The binder covers a patch of short helices and adjoining loops on the PUA domain of probable tRNA pseudouridine synthase B from Haloarcula marismortui. This surface mixes prolines and other small residues with several acidic side chains. The binder is an antibody Fv, whose residues are labelled heavy or light and numbered sequentially along each chain.

Target sequence: LPRVTIAPSAAREVAEGAPVYAPGVIETGPAEVGDATPEIDSQVVSVTPDGAAVCLGTLVSDPDADSGLVVELDRMLV

Starting design: VH: QVQLVQSGAEVKKPGASVKVSCKASGYAFAYARTHWVRQAPGQGLEWMGWIHPKKDKTNYAQKVQGRVTMTADTSTSTAYMDLRSLRSDDTAVYYCARGGFNHPPDVWGQGTTVTVSS VL: DIVMTQTPLSLSVTPGQPASISCKSSQSLVQPYVNPLLYWYLQKPGQPPQLLIYEVEYRFSGVPDRFSGSGSGTDFTLKISRVEAEDVGIYYCMQGLNGRGTFGQGTKVEIK

Structure prediction before any mutation:
Amino acid sequence: LPRVTIAPSAAREVAEGAPVYAPGVIETGPAEVGDATPEIDSQVVSVTPDGAAVCLGTLVSDPDADSGLVVELDRMLV
Amino acid sequence: QVQLVQSGAEVKKPGASVKVSCKASGYAFAYARTHWVRQAPGQGLEWMGWIHPKKDKTNYAQKVQGRVTMTADTSTSTAYMDLRSLRSDDTAVYYCARGGFNHPPDVWGQGTTVTVSS
Amino acid sequence: DIVMTQTPLSLSVTPGQPASISCKSSQSLVQPYVNPLLYWYLQKPGQPPQLLIYEVEYRFSGVPDRFSGSGSGTDFTLKISRVEAEDVGIYYCMQGLNGRGTFGQGTKVEIK
């Protein structure tokens, strides 16, 4: 799945059921060859900067926005 | 290894333009912001803006809005900062740095000295 | 633009003693569900800046645990529990709210 790297503070909030907001997004995009770009309405995995998976979610807006909701929580992985 | 290597020093006259390059390696350049930050001699750091290469999206500091253009070439993983209508107070070291969307500049280039003098 | 004000602008510290640097923003950096985008950098003489702390309190990779950050709202602090010779340089805070960065004016830290 395409990855969304989120800040540790955002990961803490996601573990308590919050969605991911734009200020909590550190980066997106493939870590490897095959450049799957996250698309709106597709499933993504939210990870910490260390690569640990936090949740499966649905991308609901542009992850490089400055504000607003970006990933809705589908299922926690922690 | 994440690395940013910048073009060499420039000497310019007032009214000229300068274009500084920043070649990235070791990360997915197209998916990260590249920030530009300058530092005049003996002065603090001044954020100039960023570019997101894949989205071709820019955000410029108010002080340089209208005189700066930031571009990127994803085929060469190279970012560029073009500053026009140079003045003597544009004399500074210009840094590029990698950042995430809302993550700060974390890996910096070595800096490019631009001297503007008559 | 958000103005970041650092105090003190200069600090002379005996080796092994603590140091504290304050950074105040002209408006609140509070955001829902994430720490404020408040960062600390060290610039050693002749070098580019290096990231120390991000999101108020998280140390960047490789940063010694004698560095700590704290704060909320408009008031933020960087502490060095025991200053070492390698900690000499200029410290900057930076904010990143709404995709627009601003730096504080810097705090020069010296060993006396």
């Amino acid at each position: 799945l395409p990855r969304v790297t989120i800040a540790p503070s955002a990961a803490r909030e996601v573990a308590e059921g919050a969605p991911v907001y734009a200020p909590g997004v550190i980066e997106t995009g493939p870590a490897e060859v095959g450049d799957a770009t996250p698309e709106i309405d597709s499933q993504v995995v939210s990870v910490t900067p260390d690569g640990a998976a936090v949740c499966l979610g649905t991308l609901v807006s542009d992850p490089d926005a400055d504000s607003g909701l970006v990933v809705e929580l589908d299922r926690m992985l922690v | 290894q994440v690395q940013l290597v910048q073009s060499g020093a420039e000497v310019k006259k007032p009214g000229a333009s300068v274009k500084v390059s920043c070649k990235a390696s070791g990360y997915a350049f197209a998916y990260a912001r590249t920030h530009w930050v300058r530092q005049a001699p003996g002065q603090g750091l001044e954020w100039m803006g960023w570019i997101h290469p894949k989205k071709d999206k820019t955000n410029y500091a108010q002080k340089v809005q209208g005189r700066v253009t930031m571009t990127a070439d994803t085929s060469t993983s190279t970012a560029y900062m073009d500053l026009r209508s140079l003045r003597s107070d544009d004399t500074a070291v210009y840094y590029c740095a990698r950042g995430g969307f809302n993550h700060p500049p974390d890996v910096w280039g070595q800096g490019t000295t631009v001297t503007v003098s008559s | 633009d958000i103005v970041m004000t650092q105090t003190p602008l200069s600090l002379s510290v005996t080796p092994g003693q603590p140091a504290s640097i304050s950074c105040k923003s002209s408006q609140s950096l509070v955001q829902p569900y994430v720490n404020p985008l408040l960062y600390w950098y060290l610039q050693k003489p002749g070098q580019p800046p290096q990231l120390l702390i991000y999101e108020v309190e998280y140390r960047f990779s490789g940063v010694p645990d004698r560095f700590s950050g704290s704060g909320s709202g408009t008031d933020f602090t960087l502490k060095i529990s025991r200053v070492e010779a390698e900690d000499v340089g200029i410290y900057y805070c930076m904010q990143g709210l709404n995709g627009r960065g601003t730096f504080g004016q810097g705090t020069k830290v010296e060993i006396k």

Every structure and every effect on binding described here comes from computation rather than experiment. Each trial modifies the current lead, which at first is the starting design.

## Trial 1: light Y33H

Carrying light Y33H, the binder is predicted to attach about as firmly as before. The mutation puts a smaller, more polar ring in CDR-L1. Neither version has a reliable modelled placement on the target, so their contacts cannot be compared. The starting design remains the current lead.

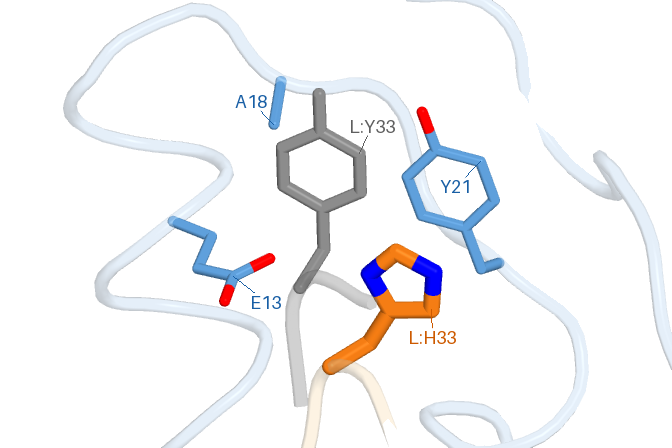
Light Y33H is shown with the old side chain in gray, the new one in orange, and target E13, A18 and Y21 in blue. The close-ups each come from a single predicted structure, whose polar contacts are dashed; the text follows the consensus of the predictions, so the two can differ.

## Trial 2: heavy H52D and light N98K

Predicted binding after heavy H52D and light N98K is weaker. The pair adds a negative charge to CDR-H2 and a positive charge to CDR-L3. With the binding geometry still uncertain, no contact explains the loss, and both mutations are dropped.

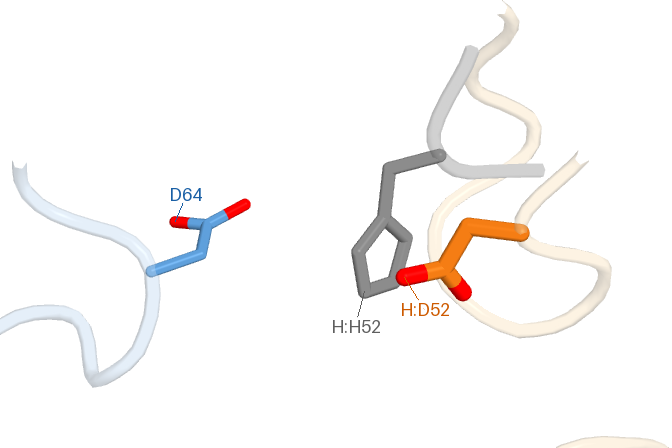
Heavy H52D is shown with target D64.

## Trial 3: heavy H52P and N102I

In the variant with heavy H52P and N102I, modelled recognition is poorer than in the current lead. Proline constrains the CDR-H2 backbone, while isoleucine replaces a hydrogen-bonding amide in CDR-H3. Either could be costly, but there is no dependable model of the complex to consult. Neither is kept.

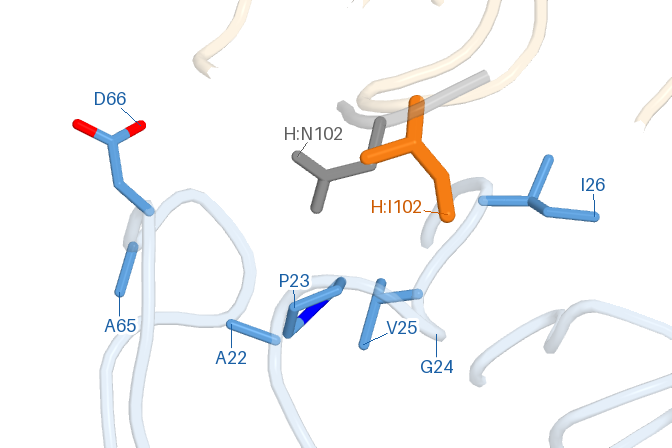
Heavy N102I is shown with target A22 through I26, A65 and D66.

## Trial 4: light E55F

With light E55F, the binder is expected to attach less firmly. A carboxylate in CDR-L2 gives way to a bulky nonpolar ring. The position may need polarity or lack room, although the placement is too uncertain to tell. Glutamate stays.

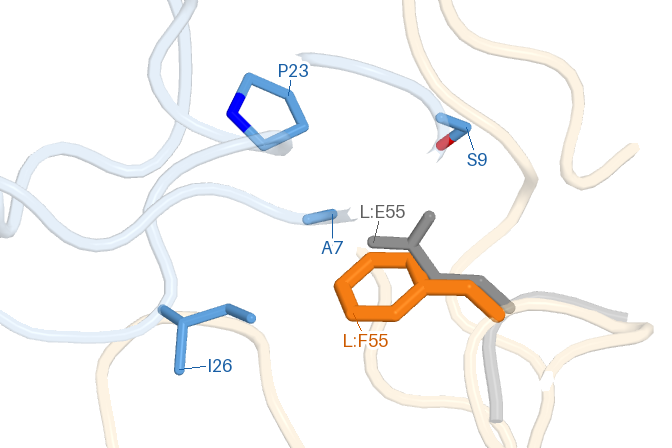
Light E55F is shown with target A7, S9, P23 and I26.

## Trial 5: heavy F101K and light Q31R

Computed binding after heavy F101K and light Q31R is far stronger, and the previously uncertain complex now has a well-defined arrangement. In CDR-H3, heavy K101 forms a backbone-to-backbone hydrogen bond with target E27, rests against E27 and D64, and hydrogen-bonds to the backbone of A65. In CDR-L1, light R31 hydrogen-bonds to the backbone of target P23.

Long, positively charged side chains plausibly suit an acidic surface with accessible backbone carbonyls. Their separate contributions are unknown, and both enter the current lead.

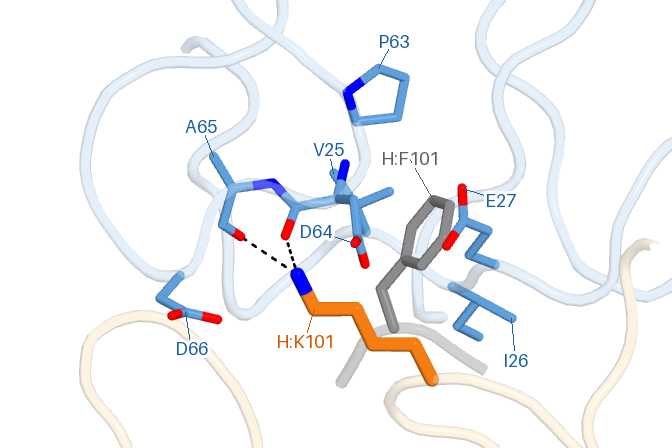
Heavy F101K is shown with target V25 through E27 and P63 through D66.

## Trial 6: light Y54V

In the light Y54V variant, predicted recognition improves. The original framework tyrosine lies against target P8 and P49, whereas valine only grazes P8. Heavy K101 also loses its packing against target D64. These reduced contacts do not explain the gain, though a smaller residue might let the neighbouring CDR-L2 settle more comfortably. Valine is carried forward.

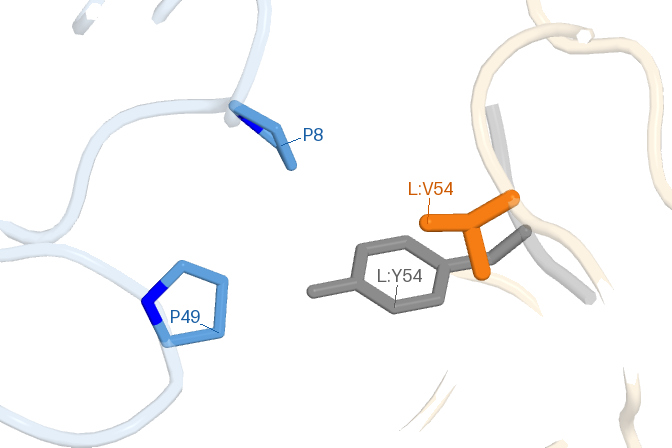
Light Y54V is shown with target P8 and P49.

## Trial 7: heavy Y31T and G99H

Carrying heavy Y31T and G99H, the binder is predicted to hold far less firmly. In the current lead, heavy Y31 of CDR-H1 covers target G29 and P30, and heavy G99 of CDR-H3 brushes target T28. The variant can no longer be placed reliably. Threonine may be too small to replace a ring lying over glycine and proline, or histidine may crowd a space that suits glycine. Both are discarded.

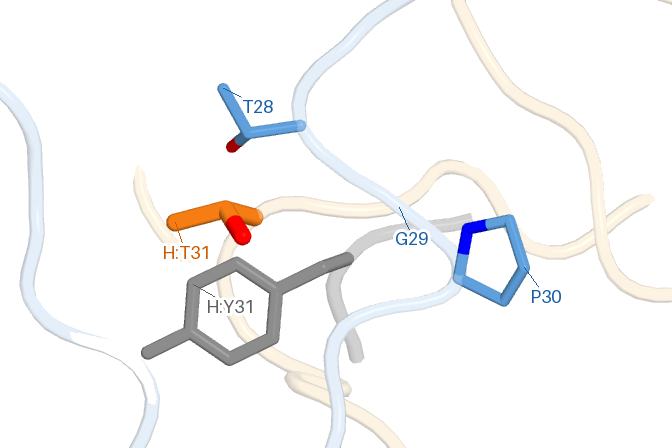
Heavy Y31T is shown with target T28, G29 and P30.

## Trial 8: light E55W

Modelled binding after light E55W is far weaker. Light E55 hydrogen-bonds to both the backbone and the side chain of target S9, while the tryptophan variant has no well-defined binding geometry. Phenylalanine also fares poorly here, suggesting that this site needs a hydrogen-bond acceptor that neither aromatic side chain supplies. Glutamate is retained.

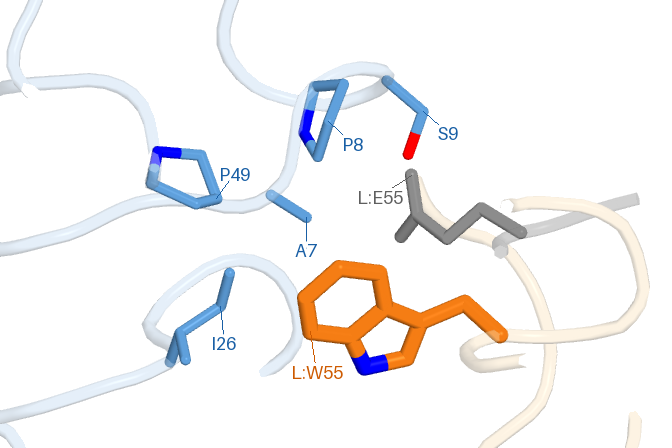
Light E55W is shown with target A7, P8, S9, I26 and P49.

## Trial 9: heavy A28T and K101Y

In the variant with heavy A28T and K101Y, computed recognition is far poorer. In the current lead, heavy A28 of CDR-H1 sits against target P30. Heavy K101 hydrogen-bonds to the target backbone at E27, D64 and A65 and forms salt bridges with D64 and D66.

The variant's placement is uncertain. Losing the positive charge beside these aspartates is a likely cause, although the paired mutations prevent a firm assignment. The current lead is unchanged.

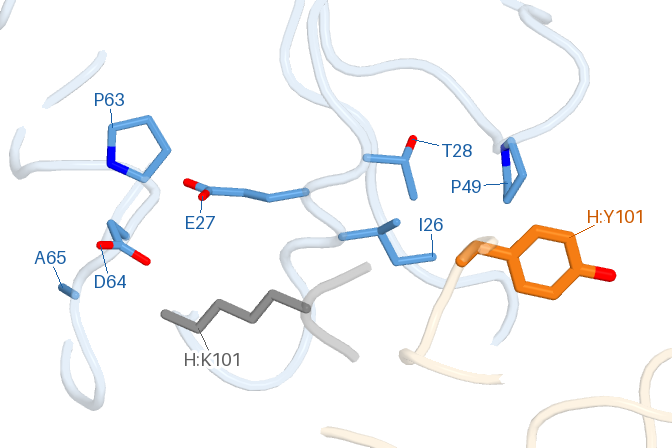
Heavy K101Y is laid onto the earlier design's pose, with target residues including E27, D64 and A65.

## Trial 10: light P32V

With light P32V, the binder is expected to attach less firmly. Either residue at this CDR-L1 position makes only glancing contact with target P23. Elsewhere, heavy K101 loses its salt bridge to target D66, while gaining packing against D64 and a hydrogen bond to the P63 backbone. Proline may therefore act indirectly, by shaping its loop and influencing how the whole Fv sits. It stays in place.

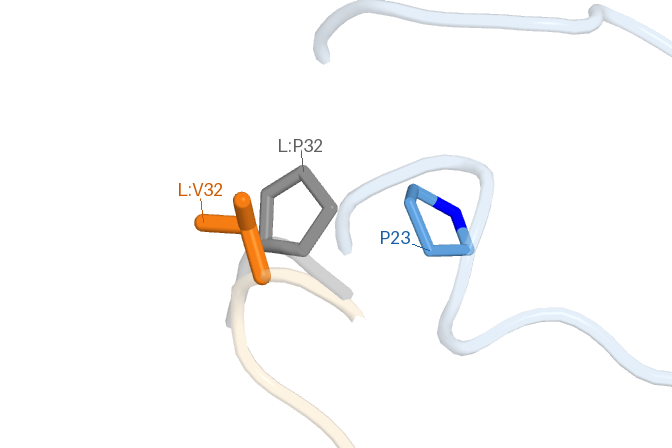
Light P32V is shown with target P23.

## Trial 11: light F60E

Predicted binding after light F60E is about the same. Neither side chain at this CDR-L2 position keeps a consistent contact with the target, which probably explains why so large a chemical change matters so little. The mutation is not adopted.

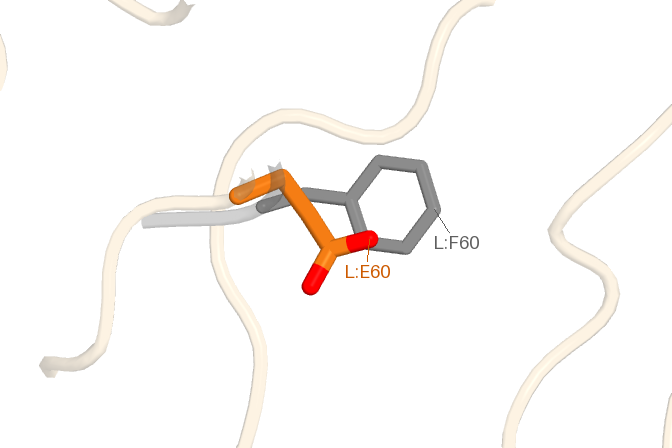
Light F60E is shown with no target residue close enough to draw.

## Trial 12: heavy A28T and G100F

In the variant with heavy A28T and G100F, modelled recognition improves over the current lead. Where alanine simply rests on target P30, heavy T28 hydrogen-bonds to the P30 backbone and lies against target E32. Where glycine only skims target E27 and T28, heavy F100 in CDR-H3 spreads across I26, E27 and T28.

These additions apparently outweigh the loss of the backbone hydrogen bond from heavy K101 to target E27, and of packing between heavy H103 and target T28. Neither mutation is tested alone, so the gain belongs to the pair, and both are carried forward.

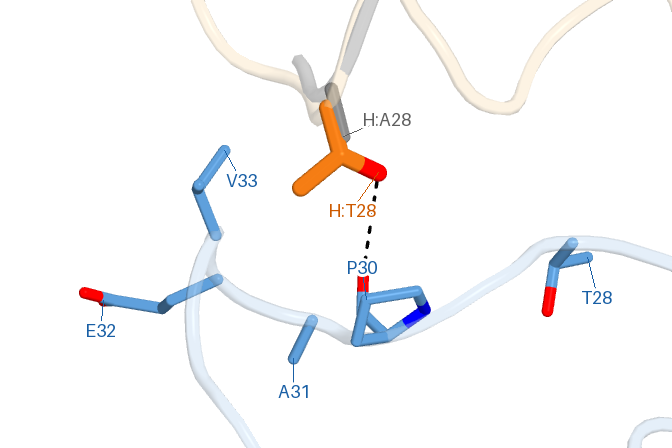
Heavy A28T is shown with target T28 and P30 through V33.

## Trial 13: heavy T28I and light E57D

Carrying heavy T28I and light E57D, the binder is predicted to attach less firmly. Heavy I28 contacts target P30, E32 and V33, but lacks threonine's hydroxyl and its hydrogen bond. In CDR-L2, the shorter light D57 preserves the salt bridge to target R12, yet neighbouring light Y58 loses its packing against target S9 and its hydrogen bond to R12. Lost polar contacts at either site could account for the decline, and neither mutation is kept.

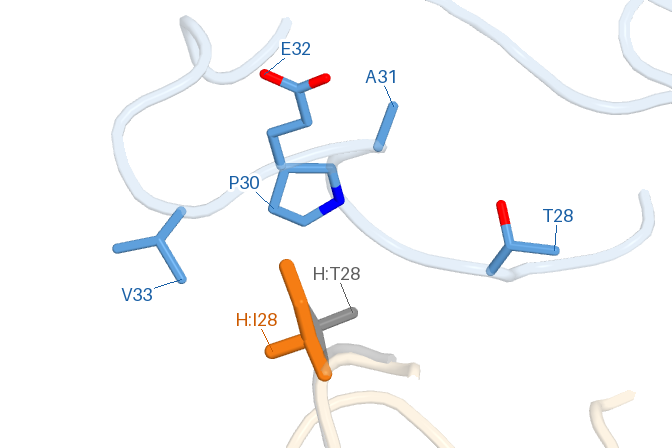
Heavy T28I is shown with target T28 and P30 through V33.

## Trial 14: light V34L and Y58L

Computed binding after light V34L and Y58L is far weaker. In CDR-L1, light L34 keeps valine's contacts with target A10 and P23 and adds S9. Light L58 still meets target P8, but gives up tyrosine's packing against S9 and hydrogen bond to R12.

The losses spread: light R31 no longer packs against target P23, nor light Y33 against target Y21, and the salt bridge from light E57 to target R12 breaks. Extra bulk in CDR-L1, the missing tyrosine, or both may unseat the light chain. The pair is dropped.

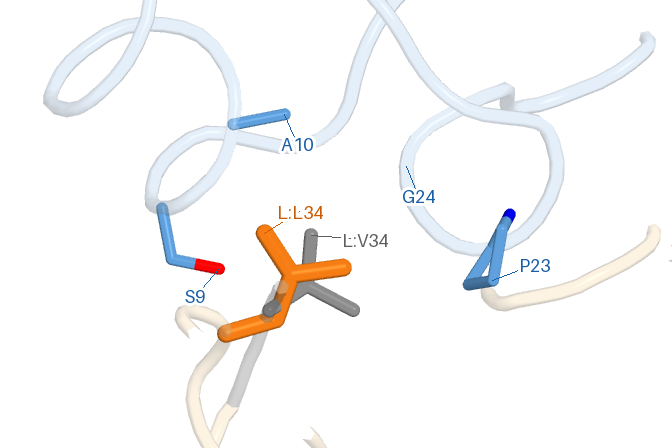
Light V34L is shown with target S9, A10, P23 and G24.

## Trial 15: heavy H103F

In the heavy H103F variant, predicted recognition roughly equals that of the current lead. Both rings at this CDR-H3 position lie against target I26, and phenylalanine also reaches P49 without evident benefit. The shared packing may be all this site requires. Histidine stays.

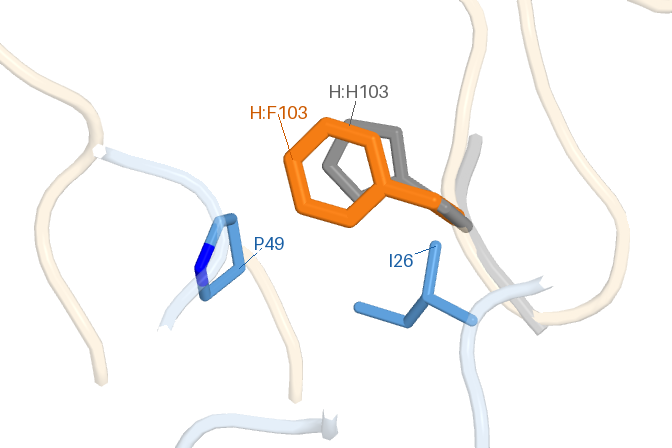
Heavy H103F is shown with target I26 and P49.

## The resulting interface

The best design comes from trial 12 and is predicted to bind far more strongly than the start. It combines heavy A28T, G100F and F101K with light Q31R and Y54V.

Final design: VH: QVQLVQSGAEVKKPGASVKVSCKASGYTFAYARTHWVRQAPGQGLEWMGWIHPKKDKTNYAQKVQGRVTMTADTSTSTAYMDLRSLRSDDTAVYYCARGFKNHPPDVWGQGTTVTVSS VL: DIVMTQTPLSLSVTPGQPASISCKSSQSLVRPYVNPLLYWYLQKPGQPPQLLIVEVEYRFSGVPDRFSGSGSGTDFTLKISRVEAEDVGIYYCMQGLNGRGTFGQGTKVEIK

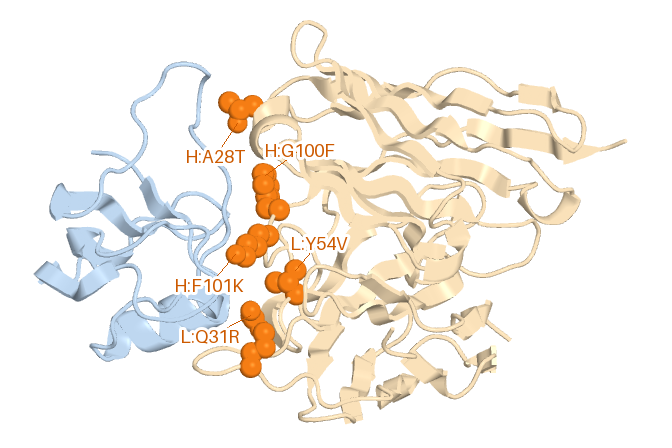
The final complex shows the target in pale blue and the binder in pale orange, with side chains that differ from the start as orange spheres.

On the heavy chain, the predictions favor positive charge facing the target's acidic loops: heavy K101 pairs with target D66, and the untested heavy K55 with target E27 and D64. They also favor aromatic rings at heavy 31 and 100 along target I26 through P30, and a small hydrogen-bond donor at heavy 28. Heavy N102 adds a hydrogen bond to the target V25 backbone, and either tested ring serves at heavy 103. Most of these preferences rest on paired mutations.

On the light chain, they favor arginine at 31 and valine at 34 against target P23, with proline at 32 and a compact residue at framework position 54. Light E55, E57 and Y58, helped by light N35, supply the polar network around target S9 and R12. The changes to avoid are those that put an aromatic ring at light 55, disturb that network, or remove the charge at heavy 101. Extra nonpolar contact alone is no assurance of stronger predicted binding.